The target is a co-chaperone DjlA N-terminal domain-containing protein from Bacteroidota.

Target sequence: MPNNRTNKTIAGYHLLMILSAVDYRIGAEEDAVIRDYIVEEFPFRVNLDKQMDIISNLRHDEWENHFQKMMDDFYDDSTEAERDSLLRFAIKLSAADNVITKEENYYLNLLFNAWKPE

Starting nanobody, numbered sequentially along the chain: EVQLVESGGGLVQPGGSLRLSCAASGFTISSYYMSWVRQAPGKGLEWIGRINSDGSTNYNPSLKSLVTISRDNSKNTLYLQMNSLRAEDTATYYCAKINPKPSEYYPGPVGFEYWGQGTTVTVSS

The two are predicted to dock like this:
């Protein structure tokens, strides 16, 4: 049976890339920054070029379902500390110029509501 | 039902001042962080600042000298005072209800749960 669960490194990359490129596309500069974070924080060797291609080929109407799957897969393979680290990094990227899109806020809220302790 | 209604927008000359209001219903504004954001045509939502549940404020550093956020808890109403207005301040202004846990734990413009329809400010001579 093929692997039906995405590991936290791939899932984390997908989450950050969608959050960074919610408007149009994934930029090379943002990709490089995200890759540096992912490699430093989650040292599982993966082919991120293949993953960037997968993300780039998603239709915009597929993003939410894909994002929710990646949230679930990351949660299942990660610790609370790792989820906290990814949220802080995502917010740091989003707040760099104190501007956020409505769509980016929506996706951050999805993560926050799914992963927050009650 | 949670509802936020912004008002007080309009046409103002450069150098002018304007006070925006945000009437809240369905929740008590002093129990949450509240924020003002604005969206210029073709731009994203720019964070102006927030007022925390304890009444303290935080502002976007680029706007800090121009704006003051306040509230009247007896009227359940949030205010944004803007001074020395410039053409680049032309935007739709929104108030937002903020989940205080994300704002305390993850500093930045996060946790926007609900916002109103906005009020439009046009700065033009």
């Amino acid at each position: 049976m093929p692997n039906n669960r995405t590991n936290k490194t791939i899932a984390g990359y997908h989450l950050l890339m969608i959050l960074s490129a919610v408007d149009y596309r994934i930029g090379a500069e943002e990709d490089a920054v995200i890759r540096d974070y992912i490699v430093e924080e989650f040292p599982f060797r993966v082919n991120l070029d293949k993953q960037m291609d997968i993300i780039s080929n998603l239709r915009h109407d597929e993003w939410e379902n894909h994002f929710q799957k990646m949230m679930d897969d990351f949660y299942d393979d990660s610790t609370e500390a790792e989820r906290d680290s990814l949220l802080r990094f995502a917010i740091k990227l989003s707040a760099a110029d104190n501007v956020i899109t409505k769509e980016e806020n929506y996706y951050l809220n999805l993560l926050f509501n799914a992963w927050k302790p009650e | 039902e949670v509802q936020l209604v912004e008002s007080g927008g309009g046409l103002v000359q450069p150098g002018g001042s304007l006070r925006l209001s945000c009437a809240a219903s369905g929740f008590t504004i002093s129990s949450y962080y509240m924020s003002w954001v604005r969206q210029a045509p073709g731009k994203g939502l720019e964070w102006i600042g927030r007022i925390n549940s304890d009444g303290s404020t935080n502002y976007n550093p680029s706007l800090k000298s121009l704006v003051t956020i306040s509230r009247d808890n007896s009227k359940n109403t949030l205010y944004l005072q803007m001074n020395s207005l410039r053409a680049e301040d032309t935007a739709t202004y929104y108030c937002a209800k903020i989940n205080p846990k994300p704002s305390e734990y993850y500093p930045g413009p996060v946790g926007f749960e609900y916002w109103g329809q906005g009020t439009t400010v046009t700065v033009s001579s």

All structures and outcomes here are a model's predictions, untested by experiment.

Q: In the binder's CDR3 loop, Y105 makes a backbone hydrogen bond to target R88. Binder F112 rests against target I100 and N105, with backbone hydrogen bonds to N105 and N109. What do Y105F and F112I do together?

A: Predicted binding is stronger, and this variant becomes the parent sequence on which further edits are made. F105 trades its hydrogen bond for packing against target L87, R88 and I91. I112 keeps the backbone bonds but loses target I100, which binder P109 now reaches. The more hydrophobic ring at 105 may suit that helix, although neither edit can be credited alone.

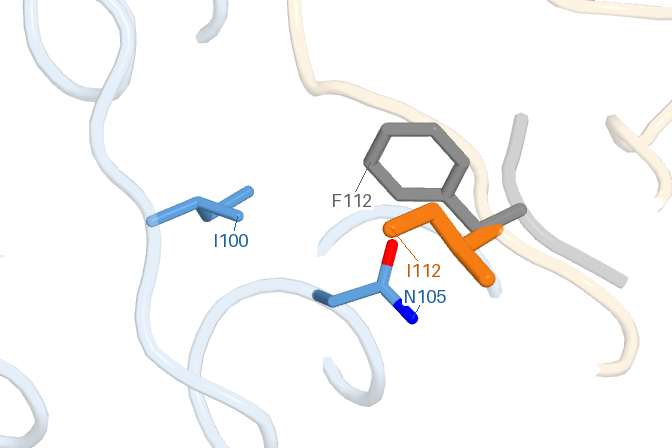
F112I beside target I100 and N105, with the old side chain gray, the new one orange and target residues blue. These views use one predicted model apiece and draw its polar contacts as dashes; the text counts only contacts that most of the models share.

Q: Binder N99 only grazes target F112 and N113. How does N99S fare?

A: It is inferior by the score, so N99 stays. Serine makes no lasting target contact and may be too short to reach the helix.

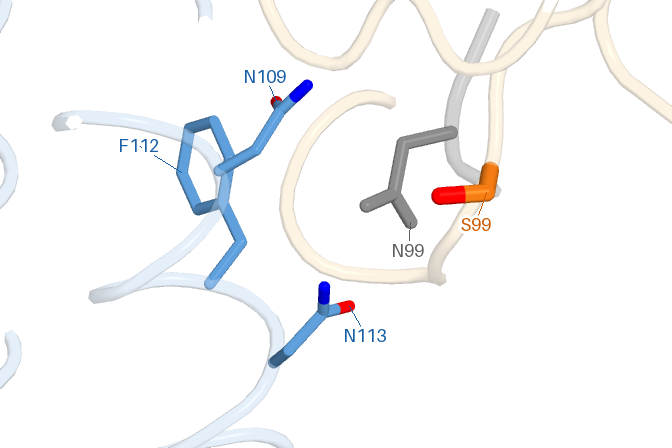
N99S with target N109, F112 and N113.

Q: Binder G108, in CDR3, lightly touches target N98. What happens when G108A adds a methyl group?

A: Predicted binding is far weaker, and glycine is kept. The variant cannot be placed reliably on the target, so contacts offer no explanation. The loop may need glycine's small size or backbone freedom.

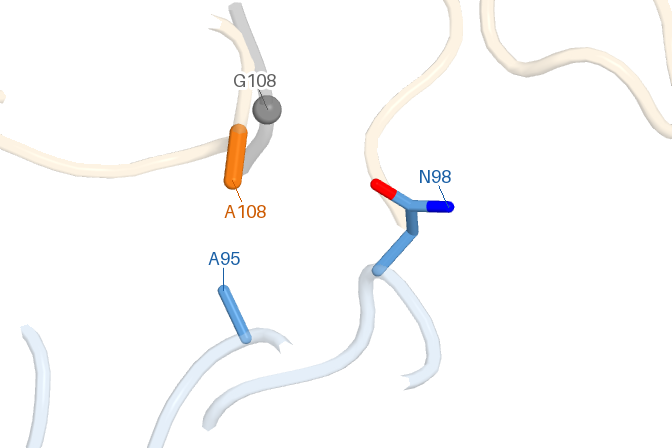
G108A near target A95 and N98.

Q: Binder P102 lies against target F112. What is the effect of P102I?

A: The variant is superior by the score and becomes the parent sequence. I102 meets target L108 and N109 as well as F112. Binder F105 also gains target F112, while binder V110 gains target A95 and takes over I100 from binder P109. A branched hydrophobic side chain probably covers this helical surface more fully than proline.

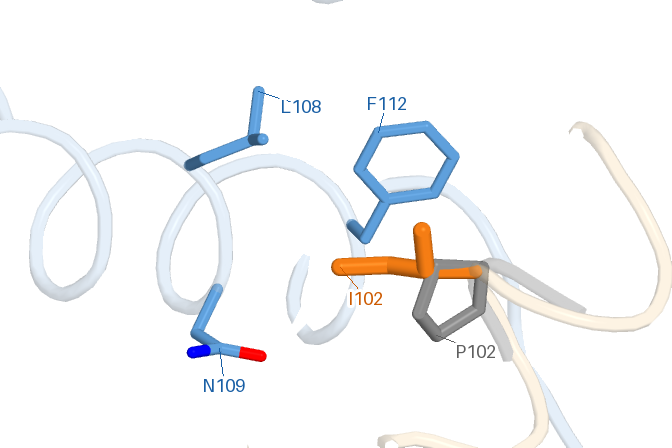
P102I with target L108, N109 and F112.

Q: Binder S103 sits in CDR3 without a consistent target contact. Does S103A matter?

A: Predicted binding is essentially unchanged, and the parent sequence stands. Alanine does not engage the target either, which likely explains the tolerance, though binder V110 loses target A95.

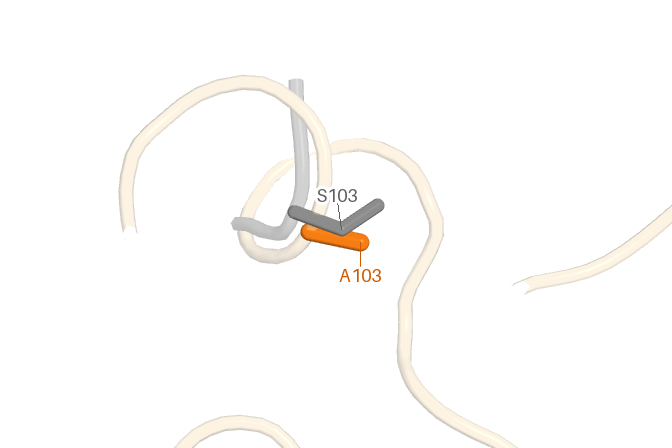
S103A, with no target residue near enough to be drawn.

Q: Binder G111 brushes target N105 and N109. What follows from G111R?

A: By the score it is far inferior, and the edit is dropped. No reliable bound arrangement emerges. One possibility is that a long, charged side chain cannot fit beside the backbone bonds made by binder residue 112.

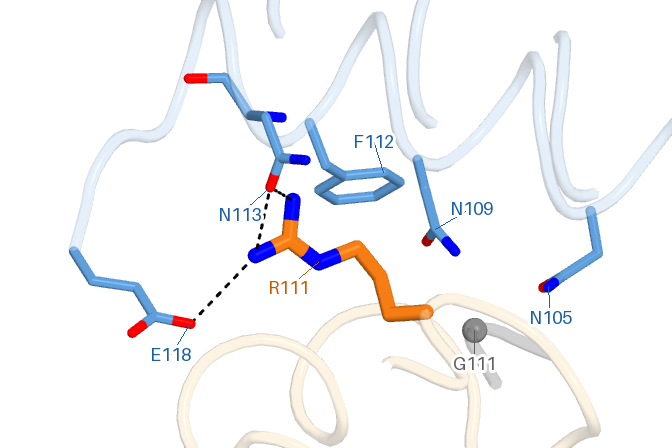
G111R among target N105, N109, F112, N113 and E118.

Q: Binder E113, near the end of CDR3, has a marginal contact with target N109. How does E113H compare?

A: Its predicted binding is weaker, so E113 remains. Histidine touches target N109 just as lightly, but binder I102 loses its contact there. That loss or the removal of negative charge may contribute.

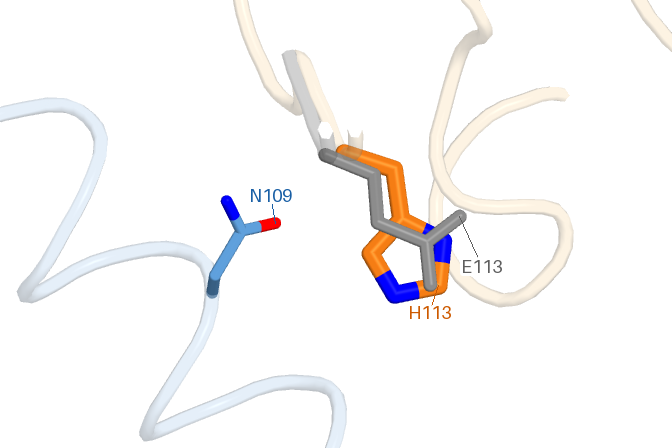
E113H beside target N109.

Q: Binder I112 sits against target N105 and makes backbone hydrogen bonds to N105 and N109. What does I112Y change?

A: Predicted binding is far stronger, and Y112 enters the parent sequence. Tyrosine preserves those interactions and also reaches target I100. Its broad ring seems to cover hydrophobic surface that isoleucine misses.

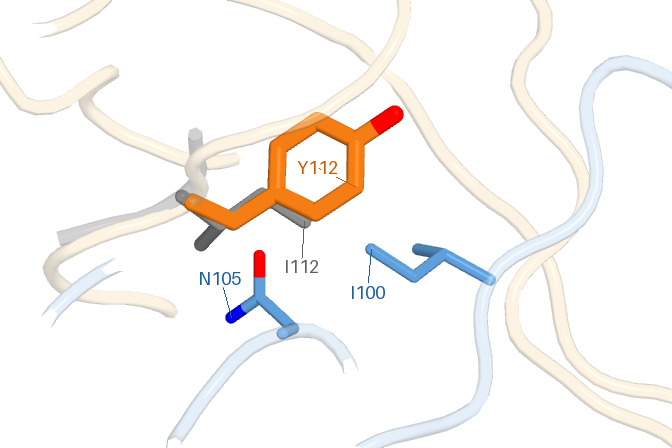
I112Y with target I100 and N105.

Q: Binder I102 contacts target L108, N109 and F112, while binder Y106 leans on target I91. What comes of pairing I102H with Y106R?

A: The pair is far inferior by the score, and neither edit is kept. H102 hydrogen-bonds to target N109 and retains F112 but loses L108, while R106 finds no stable partner. Binder L45 and Y112 both stop packing against target I100. Lost hydrophobic contact probably outweighs the new bond, but the effects of the two edits cannot be separated.

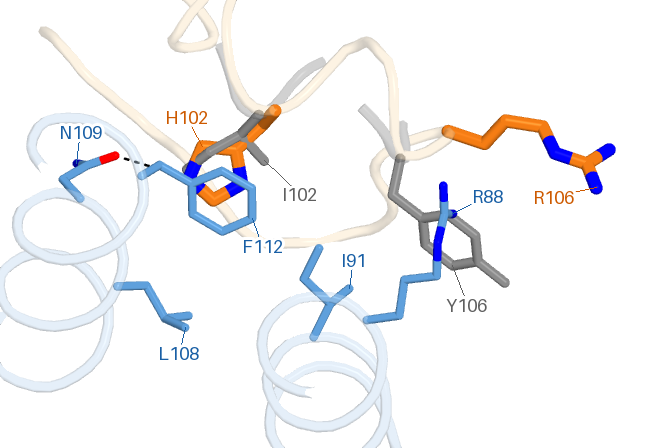
I102H and Y106R with target R88, I91, L108, N109 and F112.

Q: Binder K101 runs along target F112, N113, K116 and E118, hydrogen-bonding to the backbone of N113 and K116. Binder I102 covers target L108, N109 and F112. How do K101Y and I102N perform together?

A: Predicted binding weakens, leaving the parent sequence as it is. Y101 retains only target K116, and N102 only target F112. Binder F105 gains a backbone hydrogen bond to target R88 but no longer packs against R88, I91 or F112. Either edit could be loosening this stretch of the loop.

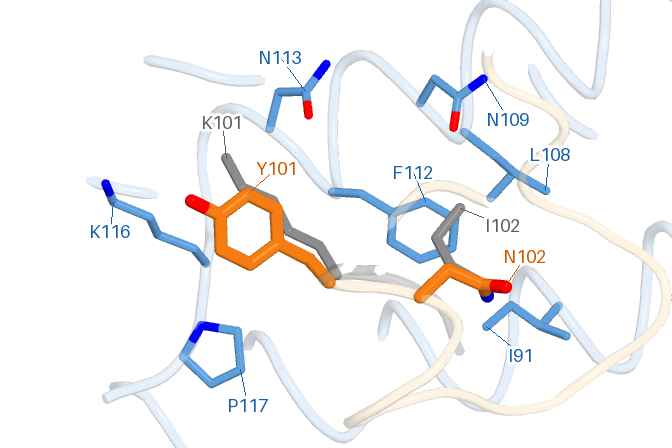
K101Y and I102N near target residues including L108, N109, F112, N113 and K116.

Q: Binder Y112 lies over target I100 and N105, with backbone bonds to N105 and N109. What if Y112F removes its hydroxyl?

A: The result is inferior by the score, so tyrosine stays. Phenylalanine makes the same direct contacts, which leaves the difference unexplained at this site. Elsewhere, binder I102 loses target L108 and binder V110 loses target S94, hinting that the hydroxyl helps position the loop.

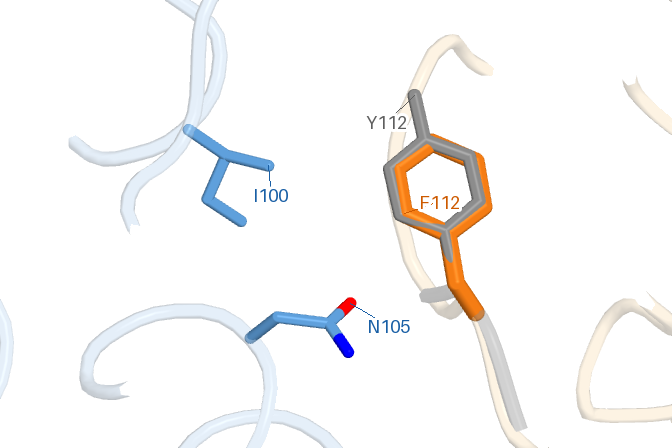
Y112F beside target I100 and N105.

Q: Binder I102 spans target L108, N109 and F112. How does I102M, with its unbranched side chain, fare?

A: Weaker predicted binding keeps isoleucine in place. Methionine holds only target F112, and binder F105 loses target I91. Since both side chains are hydrophobic, shape appears to matter here too.

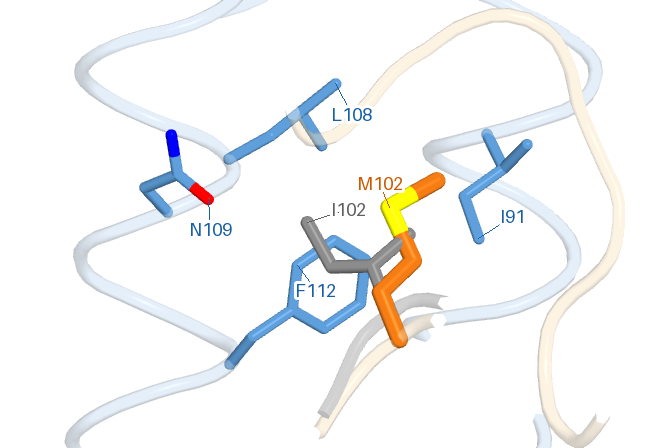
I102M with target I91, L108, N109 and F112.

Q: Binder Y112 meets target I100 and N105 and bonds through the backbone to N105 and N109. What does Y112L do?

A: Leucine is inferior by the score and is not adopted. The backbone bonds and N105 packing survive, but target I100 is lost, as with isoleucine. Binder V110 and W115 also lose target S94 and K102, respectively. Reaching I100 from here seems to take an aromatic ring.

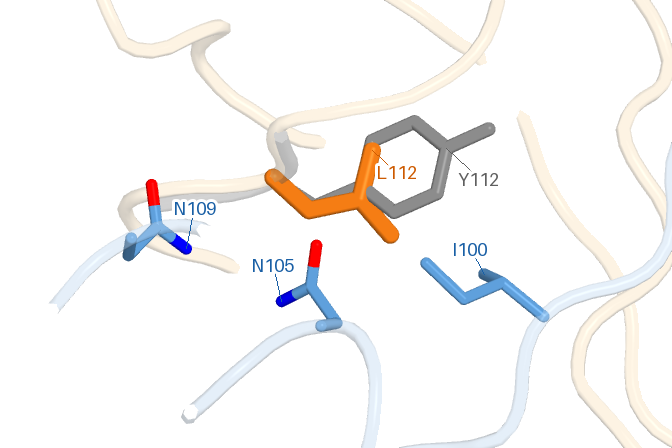
Y112L with target I100, N105 and N109.

Q: Binder P109, in CDR3, rests on target A95 and N98. What is the outcome of P109L?

A: Predicted binding is much weaker, and proline is retained. Leucine only skims target A95, while binder I102 loses target N109 and binder V110 loses target I91. Proline's rigidity may hold the loop in a shape that serves its neighbours.

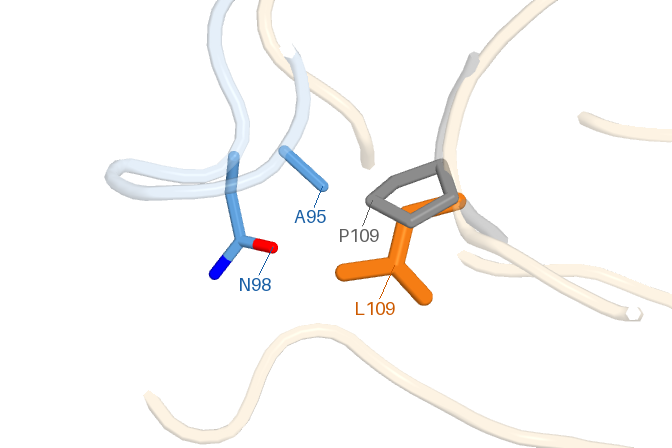
P109L near target A95 and N98.

Q: Binder K101 contacts target F112, N113, K116 and E118, with hydrogen bonds to the N113 and K116 backbone. Binder Y106 touches target I91. What happens with K101I plus Y106A?

A: This variant is superior by the score, and both edits are carried forward. I101 gives up the hydrogen bonds and nestles against target F112, K116 and P117. A106 only grazes target R88 and I91, and binder F105 exchanges target K116 for P117. Hydrophobic packing around P117 may be responsible, perhaps helped by less bulk at 106, but neither edit is tested alone.

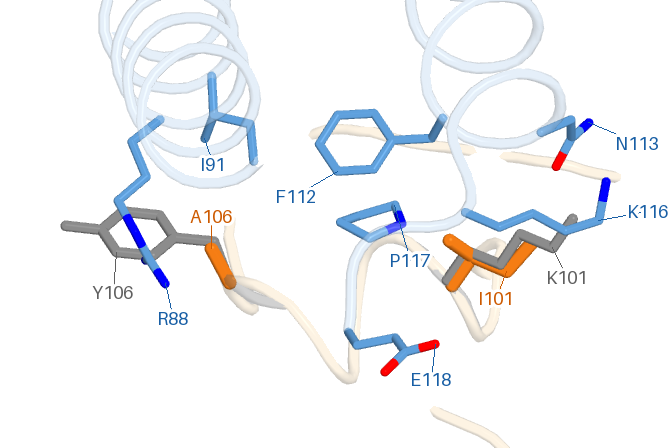
K101I and Y106A with target R88, I91, F112, N113, K116, P117 and E118.

The best design overall carries K101I, P102I, Y105F, Y106A and F112Y. Its predicted binding is far stronger than that of the starting nanobody, and its interface is modelled with confidence.

Final sequence: EVQLVESGGGLVQPGGSLRLSCAASGFTISSYYMSWVRQAPGKGLEWIGRINSDGSTNYNPSLKSLVTISRDNSKNTLYLQMNSLRAEDTATYYCAKINPIISEFAPGPVGYEYWGQGTTVTVSS

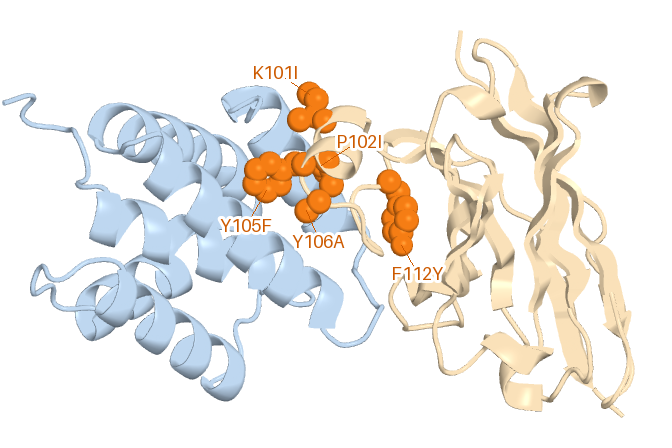
The final complex, with the target pale blue, the binder pale orange and side chains that differ from the start as orange spheres.

For this target, the predictions favor a framework anchor combined with a largely hydrophobic CDR3 face. Binder L45 and W47 pair backbone to backbone with target loop residues I100 and N98, supported by binder E46, N60 and W115. In CDR3, G111 and Y112 make backbone hydrogen bonds to target N105, Y112 also to N109, and binder N99 hydrogen-bonds to target N109 and N113.

The clearest side-chain preferences are tyrosine at binder 112, reaching target I100, and isoleucine at binder 102, against target N109 and F112. Binder F105 and V110 cover the surface around target I91, and binder I101 extends the packing to target P117. Support for I101, F105 and A106 comes only from paired edits.

The predictions also favor keeping binder G108, P109 and G111, where each replacement tried is very costly, along with N99 and E113, while position 103 tolerates alanine. They disfavor aliphatic residues or loss of the hydroxyl at 112, methionine at 102, and the tested pairs that put a polar residue at 102, even when a new hydrogen bond forms.